User: The target is a 4Fe-4S ferredoxin-type domain-containing protein from Terrisporobacter sp., possibly just one domain of it: MINNKELTYEDELKIEKIRKDLSGNFCRRCEYCLPCPKSINIPQNFLLEGYYTRYNLKEWALERYESLGDAKASKCIECGICEEKCPYNLPIRSMLKNVCEKLENR

The starting design is a 67-residue minibinder: SFSPRDLADIRILARMLREKGLSERQATELATARIALGYSFEMAAGLIYVAPADDLRDINRYLRRKL

Predicted complex (target, then binder):
């Protein structure tokens, strides 16, 4: 059971720091960019890249990335439709290139 | 033989995991595994914040095989 007694002031500061550090440019998986004309699962590609590069789950992330098959970032034709739809103005085309560089061009 | 700091970190991480929908057992297992493997609180908390619950359950199963 988690009542107010379980969180100290220092605990709350740690949690707030996490929220602040994640306030940057990241995909919130809202899916407004979908469907992609090439059927790329854009939010999933970004999630897997994070597991690989930031959260130290490289082997697990690569296994799941390979299971994406034809939904991988490498299918991108740079049409830009996704960026027109993104409510957070994410640079999706460049982010997908980064996914390819990290997960396919190793 | 976790330090008092590690136990506090585990408690916070487990709460975050339960708020995502993991069971009490799964939350305790995953939070404990991340700290026992030496991951920083920030790395563990960041993962929990961004990942969907199903991924967290799969990650827990994966890490349990590694231990």
């Amino acid at each position: 059971m988690i009542n107010n007694k379980e969180l100290t002031y220092e605990d709350e500061l740690k949690i707030e720091k996490i929220r602040k550090d994640l306030s940057g440019n990241f995909c919130r998986r809202c899916e407004y960019c979908l469907p992609c004309p090439k059927s790329i699962n854009i939010p999933q590609n970004f999630l897997l890249e994070g597991y690989y590069t930031r959260y130290n789950l490289k082997e697990w992330a690569l296994e799941r990335y390979e299971s994406l098959g034809d939904a991988k970032a490498s299918k991108c034709i740079e049409c830009g439709i996704c960026e027109e739809k993104c409510p957070y103005n994410l640079p999706i085309r460049s982010m997908l290139k980064n996914v390819c560089e990290k997960l396919e061009n190793r | 033989s976790f330090s008092p700091r590690d136990l506090a970190d585990i408690r916070i991480l487990a709460r975050m995991l339960r708020e995502k929908g993991l069971s009490e057992r799964q939350a305790t297992e995953l939070a404990t595994a991340r700290i026992a493997l030496g991951y920083s609180f920030e790395m563990a908390a960041g993962l929990i914040y961004v990942a969907p619950a199903d991924d967290l359950r799969d990650i827990n199963r994966y890490l349990r095989r590694k231990l």

Where does it sit?

Reply: Binder helices 1 and 3 meet the target helix carrying Asp11, Lys14, Ile15, Ile18, Arg19 and Leu22. Helix 3, the following loop and helix 4 cover target Tyr51, Tyr55, Leu57, Trp60 and Arg64. All structures and outcomes here are computed, and none is measured. Every change is to the binder, and each variant is built on and compared with the best design so far.

User: What do Tyr49Ser and Val50Ile do in helix 3?

Reply: Together they leave predicted binding about the same, and neither is kept. Tyr49 lies against target Arg19 and Leu22, which serine hardly reaches. Ile50 keeps valine's contact with target Tyr55 and adds Leu22 and Phe26, so a gain may offset a loss.

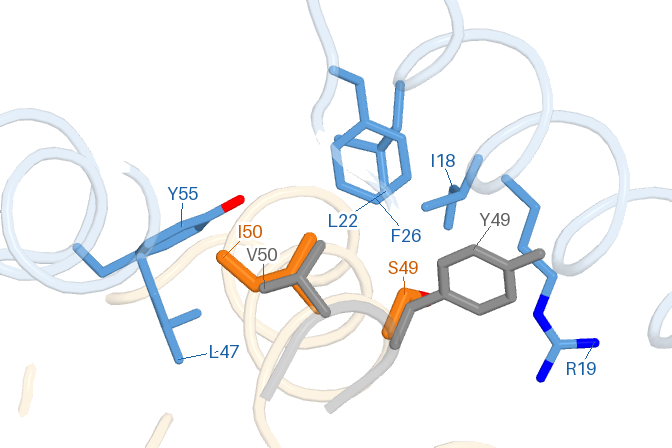
Tyr49Ser and Val50Ile near target Ile18, Arg19, Leu22, Phe26 and Tyr55, with old side chains gray, new ones orange and target residues blue. In every panel, a dashed line is a polar contact in that particular model; the discussion ignores those that don't recur across predictions.

User: And Arg34Tyr in helix 2 with Asp55Pro in helix 4?

Reply: The pair is computed to be highly unfavorable, with no reliable pose. Arg34 hydrogen-bonds to the backbone of target Tyr55, while Asp55 hydrogen-bonds to target Tyr51 and forms a salt bridge with Arg64. Proline can do neither of aspartate's jobs, though either change could be responsible.

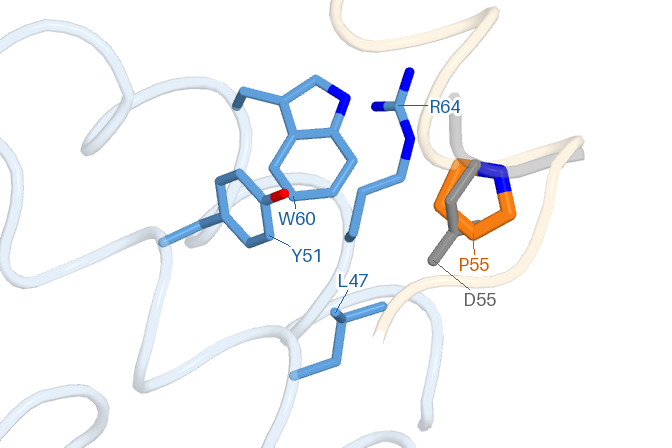
Asp55Pro near target Leu47, Tyr51, Trp60 and Arg64.

User: How about Phe41His and Tyr49Glu, both in helix 3?

Reply: This variant is inferior by the score. Phe41 rests on target Lys14 and Ile18, whereas histidine only grazes Ile18. Glu49 gains a salt bridge with target Arg19, but binder Asp9 loses its own with Lys14. The new charge pair may not repay the lost packing.

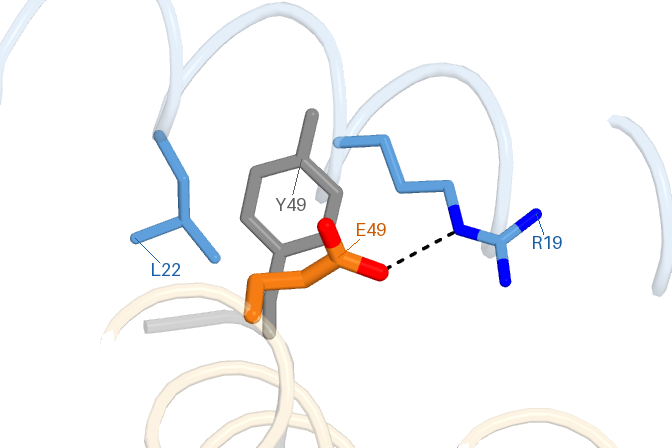
Tyr49Glu beside target Arg19 and Leu22.

User: What about Tyr49Phe with Asp55Gly?

Reply: They are predicted to weaken binding greatly, and no dependable pose emerges. Phenylalanine removes only a hydroxyl, while glycine removes the whole side chain facing target Tyr51, Trp60 and Arg64 and can loosen a helix. Glycine is the likelier cause, but it is not isolated.

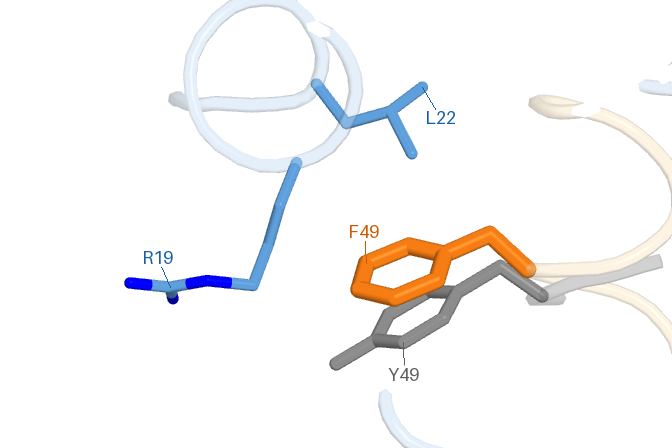
Tyr49Phe beside target Arg19 and Leu22.

User: Suppose Phe41His comes with Ala45Gln, a helical turn away?

Reply: That is computed to be unfavorable. Both original residues touch target Ile18, and neither replacement holds a steady contact. Helix 1 also loses its salt bridges to target Asp11 and Lys14. Polar groups seem poorly suited to this greasy patch.

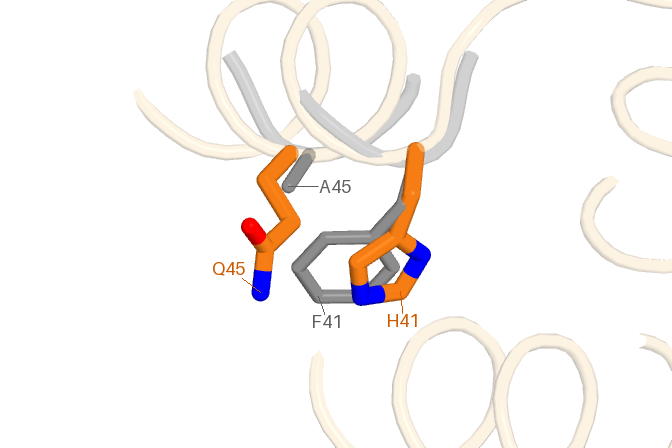
Phe41His and Ala45Gln, with the old binder laid onto the new pose and no target residue close enough to draw.

User: And Asp55Asn alone?

Reply: By the score, it is far inferior. Asparagine keeps the hydrogen bond to target Tyr51 and the packing on Tyr51 and Trp60, but loses the salt bridge with Arg64. Since the shape hardly changes, the negative charge probably matters.

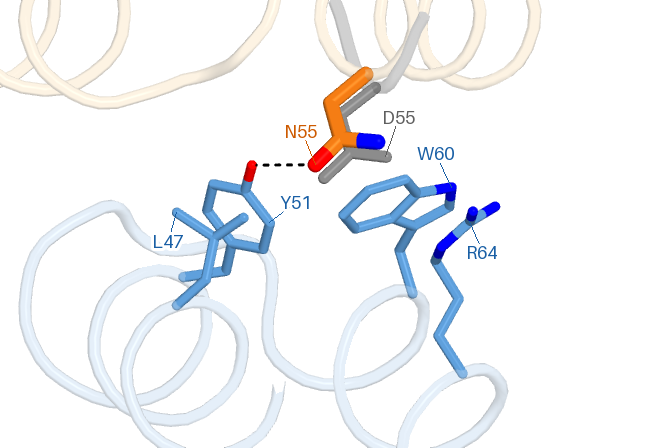
Asp55Asn among target Leu47, Tyr51, Trp60 and Arg64.

User: What happens with Tyr39Phe and Pro52Arg, both in loops?

Reply: Binding is predicted to weaken sharply. Phe39 cannot make tyrosine's hydrogen bond to target Asn56 and shifts to Thr53 and Arg54. Pro52 sits against target Arg29 and Leu47; arginine gives up Leu47 and, despite pairing with Glu31, brings positive charge close to Arg29. Binder Asp55 also loses its salt bridge. Both changes could contribute.

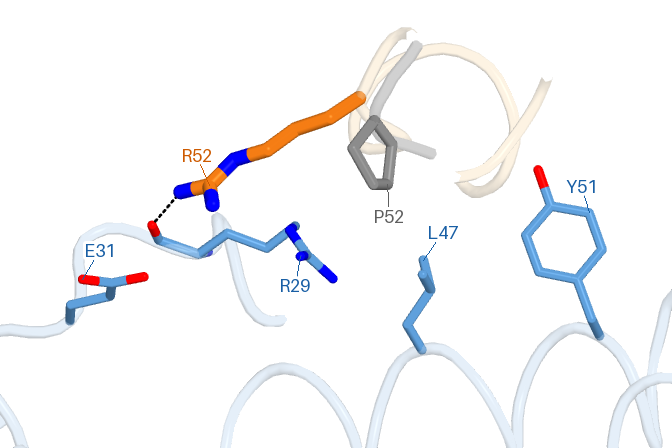
Pro52Arg near target Arg29, Glu31, Leu47 and Tyr51.

User: How does Tyr49Arg fare?

Reply: It is computed to be unfavorable. Arginine loses the ring's contact with target Leu22 and lies beside target Arg19, suggesting both poorer packing and charge repulsion.

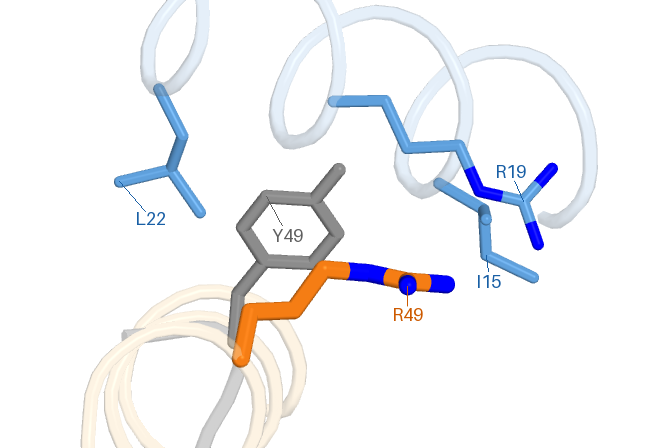
Tyr49Arg near target Ile15, Arg19 and Leu22.

User: And Ile12Thr in helix 1 with Pro52Phe?

Reply: This variant is far inferior by the score and has no trustworthy pose. Threonine puts a polar group where Ile12 meets target Asp11 and Ile15. Phenylalanine may crowd target Arg29 and Leu47 or relax the loop, but the two effects cannot be separated.

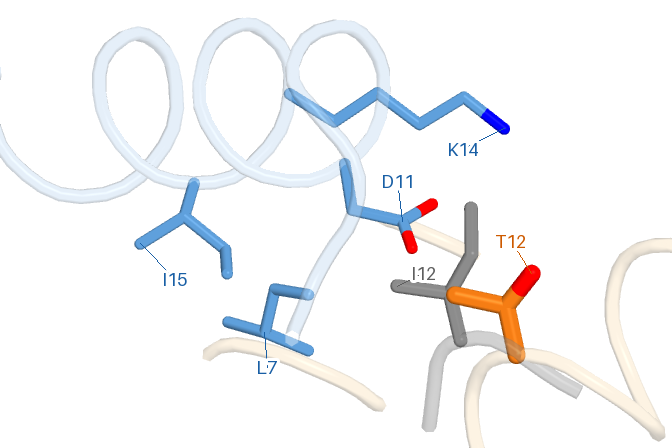
Ile12Thr near target Leu7, Asp11, Lys14 and Ile15.

User: What does Phe41Trp do?

Reply: It is predicted to strengthen binding, and becomes the best design so far. Tryptophan stays on target Lys14 and leaves Ile18, which binder Tyr49 now touches. The broader ring may cover lysine's hydrocarbon stem better, consistent with the poorer showing of both variants carrying the smaller histidine.

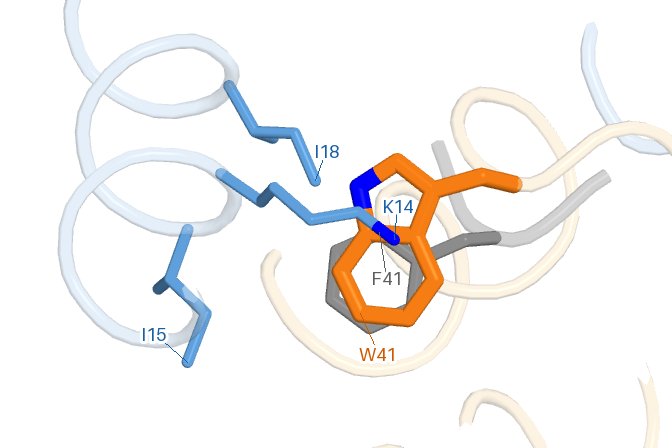
Phe41Trp near target Lys14, Ile15 and Ile18.

User: And Ile12Ala?

Reply: It is computed to be roughly neutral and is not kept. Position 12 trades target Asp11 for Leu7, while binder Trp41 picks up target Ile15. A large side chain seems dispensable here.

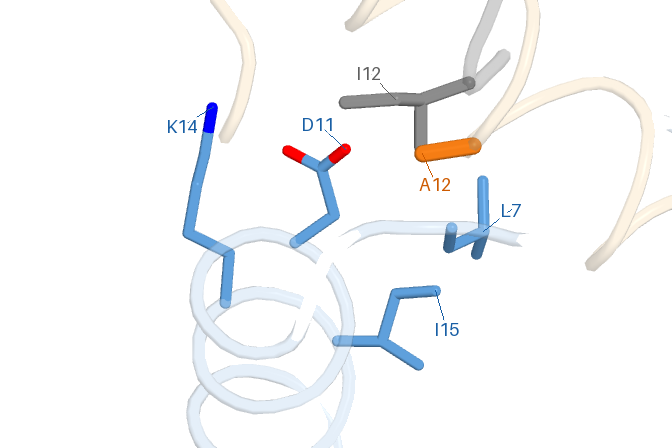
Ile12Ala near target Leu7, Asp11, Lys14 and Ile15.

User: What about Asp58Ser and Tyr62His in helix 4?

Reply: The combination is inferior by the score. Ser58 replaces a salt bridge to target Arg64 with a hydrogen bond to Trp60. His62 still leans on Trp60 but lacks tyrosine's hydrogen bond to target Glu59. Giving up both polar links may cost too much.

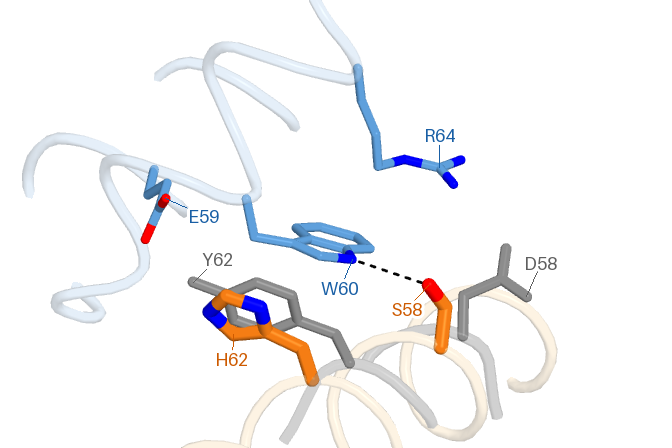
Asp58Ser and Tyr62His near target Glu59, Trp60 and Arg64.

User: And Tyr62His with Arg34Thr?

Reply: This pair is computed to be favorable and is carried forward. His62 again keeps target Trp60 and loses Glu59, and Thr34 makes no lasting contact. Binder Tyr39 takes over Arg34's hydrogen bond to the target Tyr55 backbone, losing its bond to Asn56, and binder Ile59 gains target Tyr51. The binder may settle more snugly, but neither change can be credited alone.

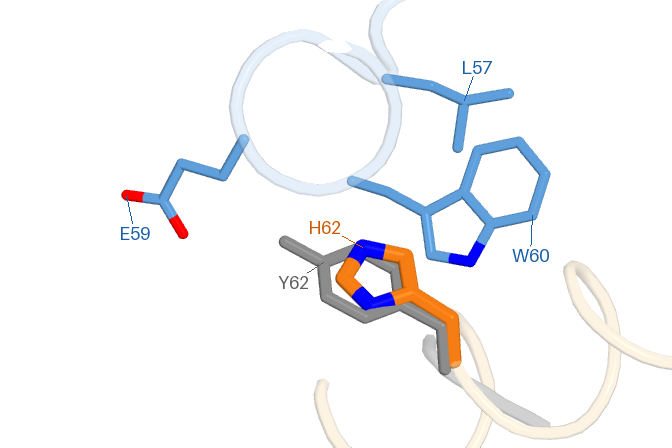
Tyr62His near target Leu57, Glu59 and Trp60.

User: How do Pro52Ile and, in helix 4, Ile59Lys turn out?

Reply: They are predicted to weaken binding severely, leaving the pose uncertain. Ile59 nestles among target Tyr51, Leu57 and Trp60, where lysine would probably bury a charge. The loop beside target Arg29 and Leu47 also loses proline's rigidity.

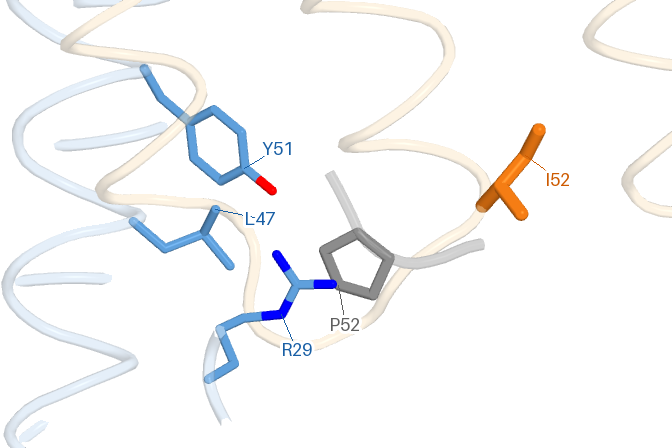
Pro52Ile near target Arg29, Leu47 and Tyr51, with the variant laid onto the earlier design's pose.

User: And Arg15Trp in helix 1 with Pro52Leu?

Reply: These are computed to be very unfavorable, again without a credible pose. The change at 15 removes arginine's hydrogen bond to the backbone of target Lys5. Every variant replacing Pro52 has fared much worse, which implicates the proline, though each carries another change.

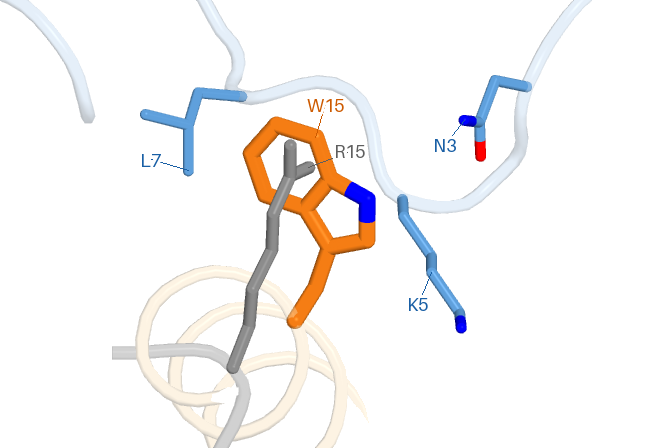
Arg15Trp near target Asn3, Lys5 and Leu7, with the variant laid onto the earlier design's pose.

User: What if Asp58Ser comes with His62Tyr?

Reply: The two designs are comparable by the score, so Asp58 and His62 stay. Serine swaps the salt bridge for hydrogen bonds to target Trp60 and Arg64, while tyrosine regains target Glu59 and touches Leu57. These contacts may make up for the missing charge.

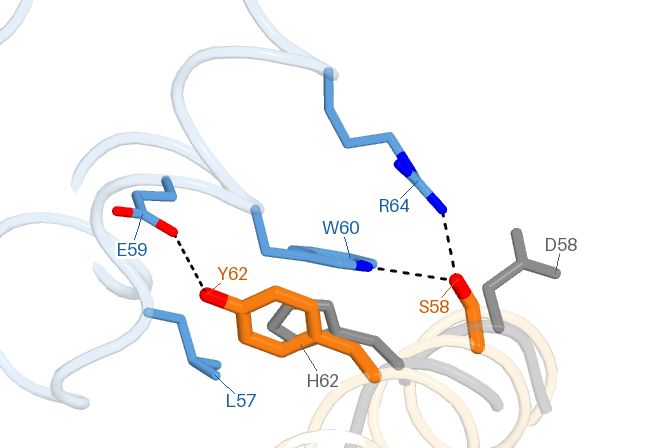
Asp58Ser and His62Tyr near target Leu57, Glu59, Trp60 and Arg64.

User: And Arg11Gln in helix 1 with Ala51Val in the loop?

Reply: Predicted binding weakens a great deal. In the best design so far Arg11 only brushes target Lys5, and glutamine has no stable contact. Val51 touches target Tyr51 as alanine does, but binder Leu47 loses target Leu57. Valine may wedge the surfaces apart, though the contacts hardly explain so large a drop.

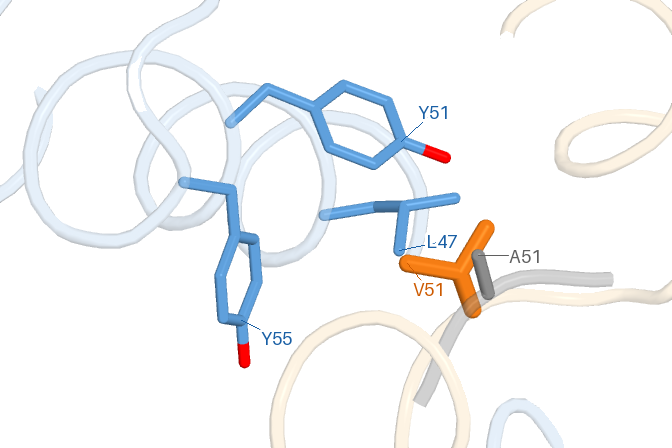
Ala51Val near target Leu47, Tyr51 and Tyr55.

User: What about Glu19Asp in helix 1 and Thr28Asp in helix 2?

Reply: The variant is superior by the score, and both changes are kept. Position 19 has no steady target contact before or after, while Asp28 newly touches target Ile2. Binder Arg11 regains its salt bridge with target Asp11, and binder Met16 meets Ile15. Helix 1 may be better seated, though neither change is tested alone.

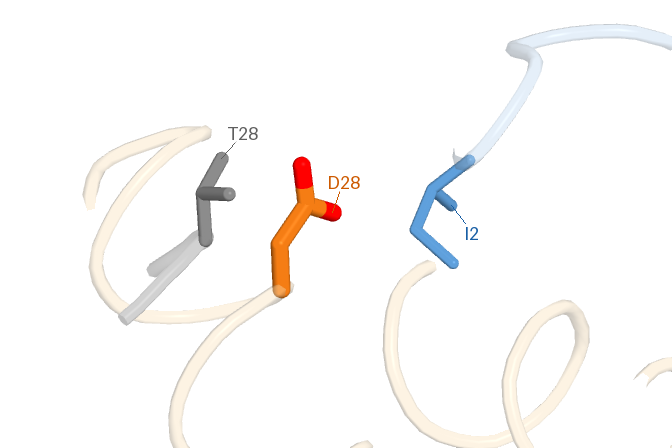
Thr28Asp beside target Ile2.

User: Which design is best overall?

Reply: That one, which combines Glu19Asp, Thr28Asp, Arg34Thr, Phe41Trp and Tyr62His. It is far superior to the start by the score, and its interface is predicted with confidence.

Its sequence is: SFSPRDLADIRILARMLRDKGLSERQADELATATIALGYSWEMAAGLIYVAPADDLRDINRHLRRKL

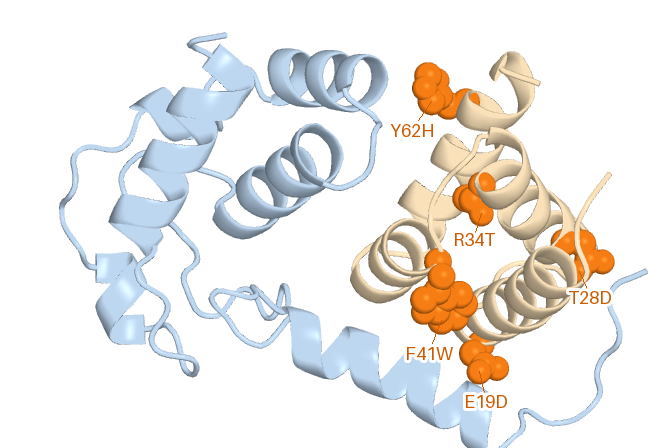
The final complex, with the target pale blue, the binder pale orange and side chains that differ from the start as orange spheres.

User: What does this target want from a binder?

Reply: The predictions favor a nonpolar center, with binder Leu47 and Ile59 against target Tyr51 and Leu57, and Met43 and Val50 against Tyr55. Along the neighboring target helix, they favor a large aromatic at binder position 41 over Lys14, and Tyr49 across Ile18, Arg19 and Leu22. Small Ala45 and Ala51 and rigid Pro52 look worth keeping, although the evidence comes from paired changes.

Among polar residues, the clearest preference is for binder Asp55, which hydrogen-bonds to target Tyr51, even though in the final model only Asp58 pairs with target Arg64. Binder Tyr39 supplies hydrogen bonds around target Tyr55 and Asn56, and binder Asp9 and Arg11 complement target Lys14 and Asp11. Positions 12, 58 and 62 appear more flexible, depending on the accompanying changes.

The predictions argue against removing the charge at binder position 55 or placing arginine beside target Arg19. More tentatively, they disfavor histidine at 41, lysine at 59, added bulk at 51 and any replacement of Pro52.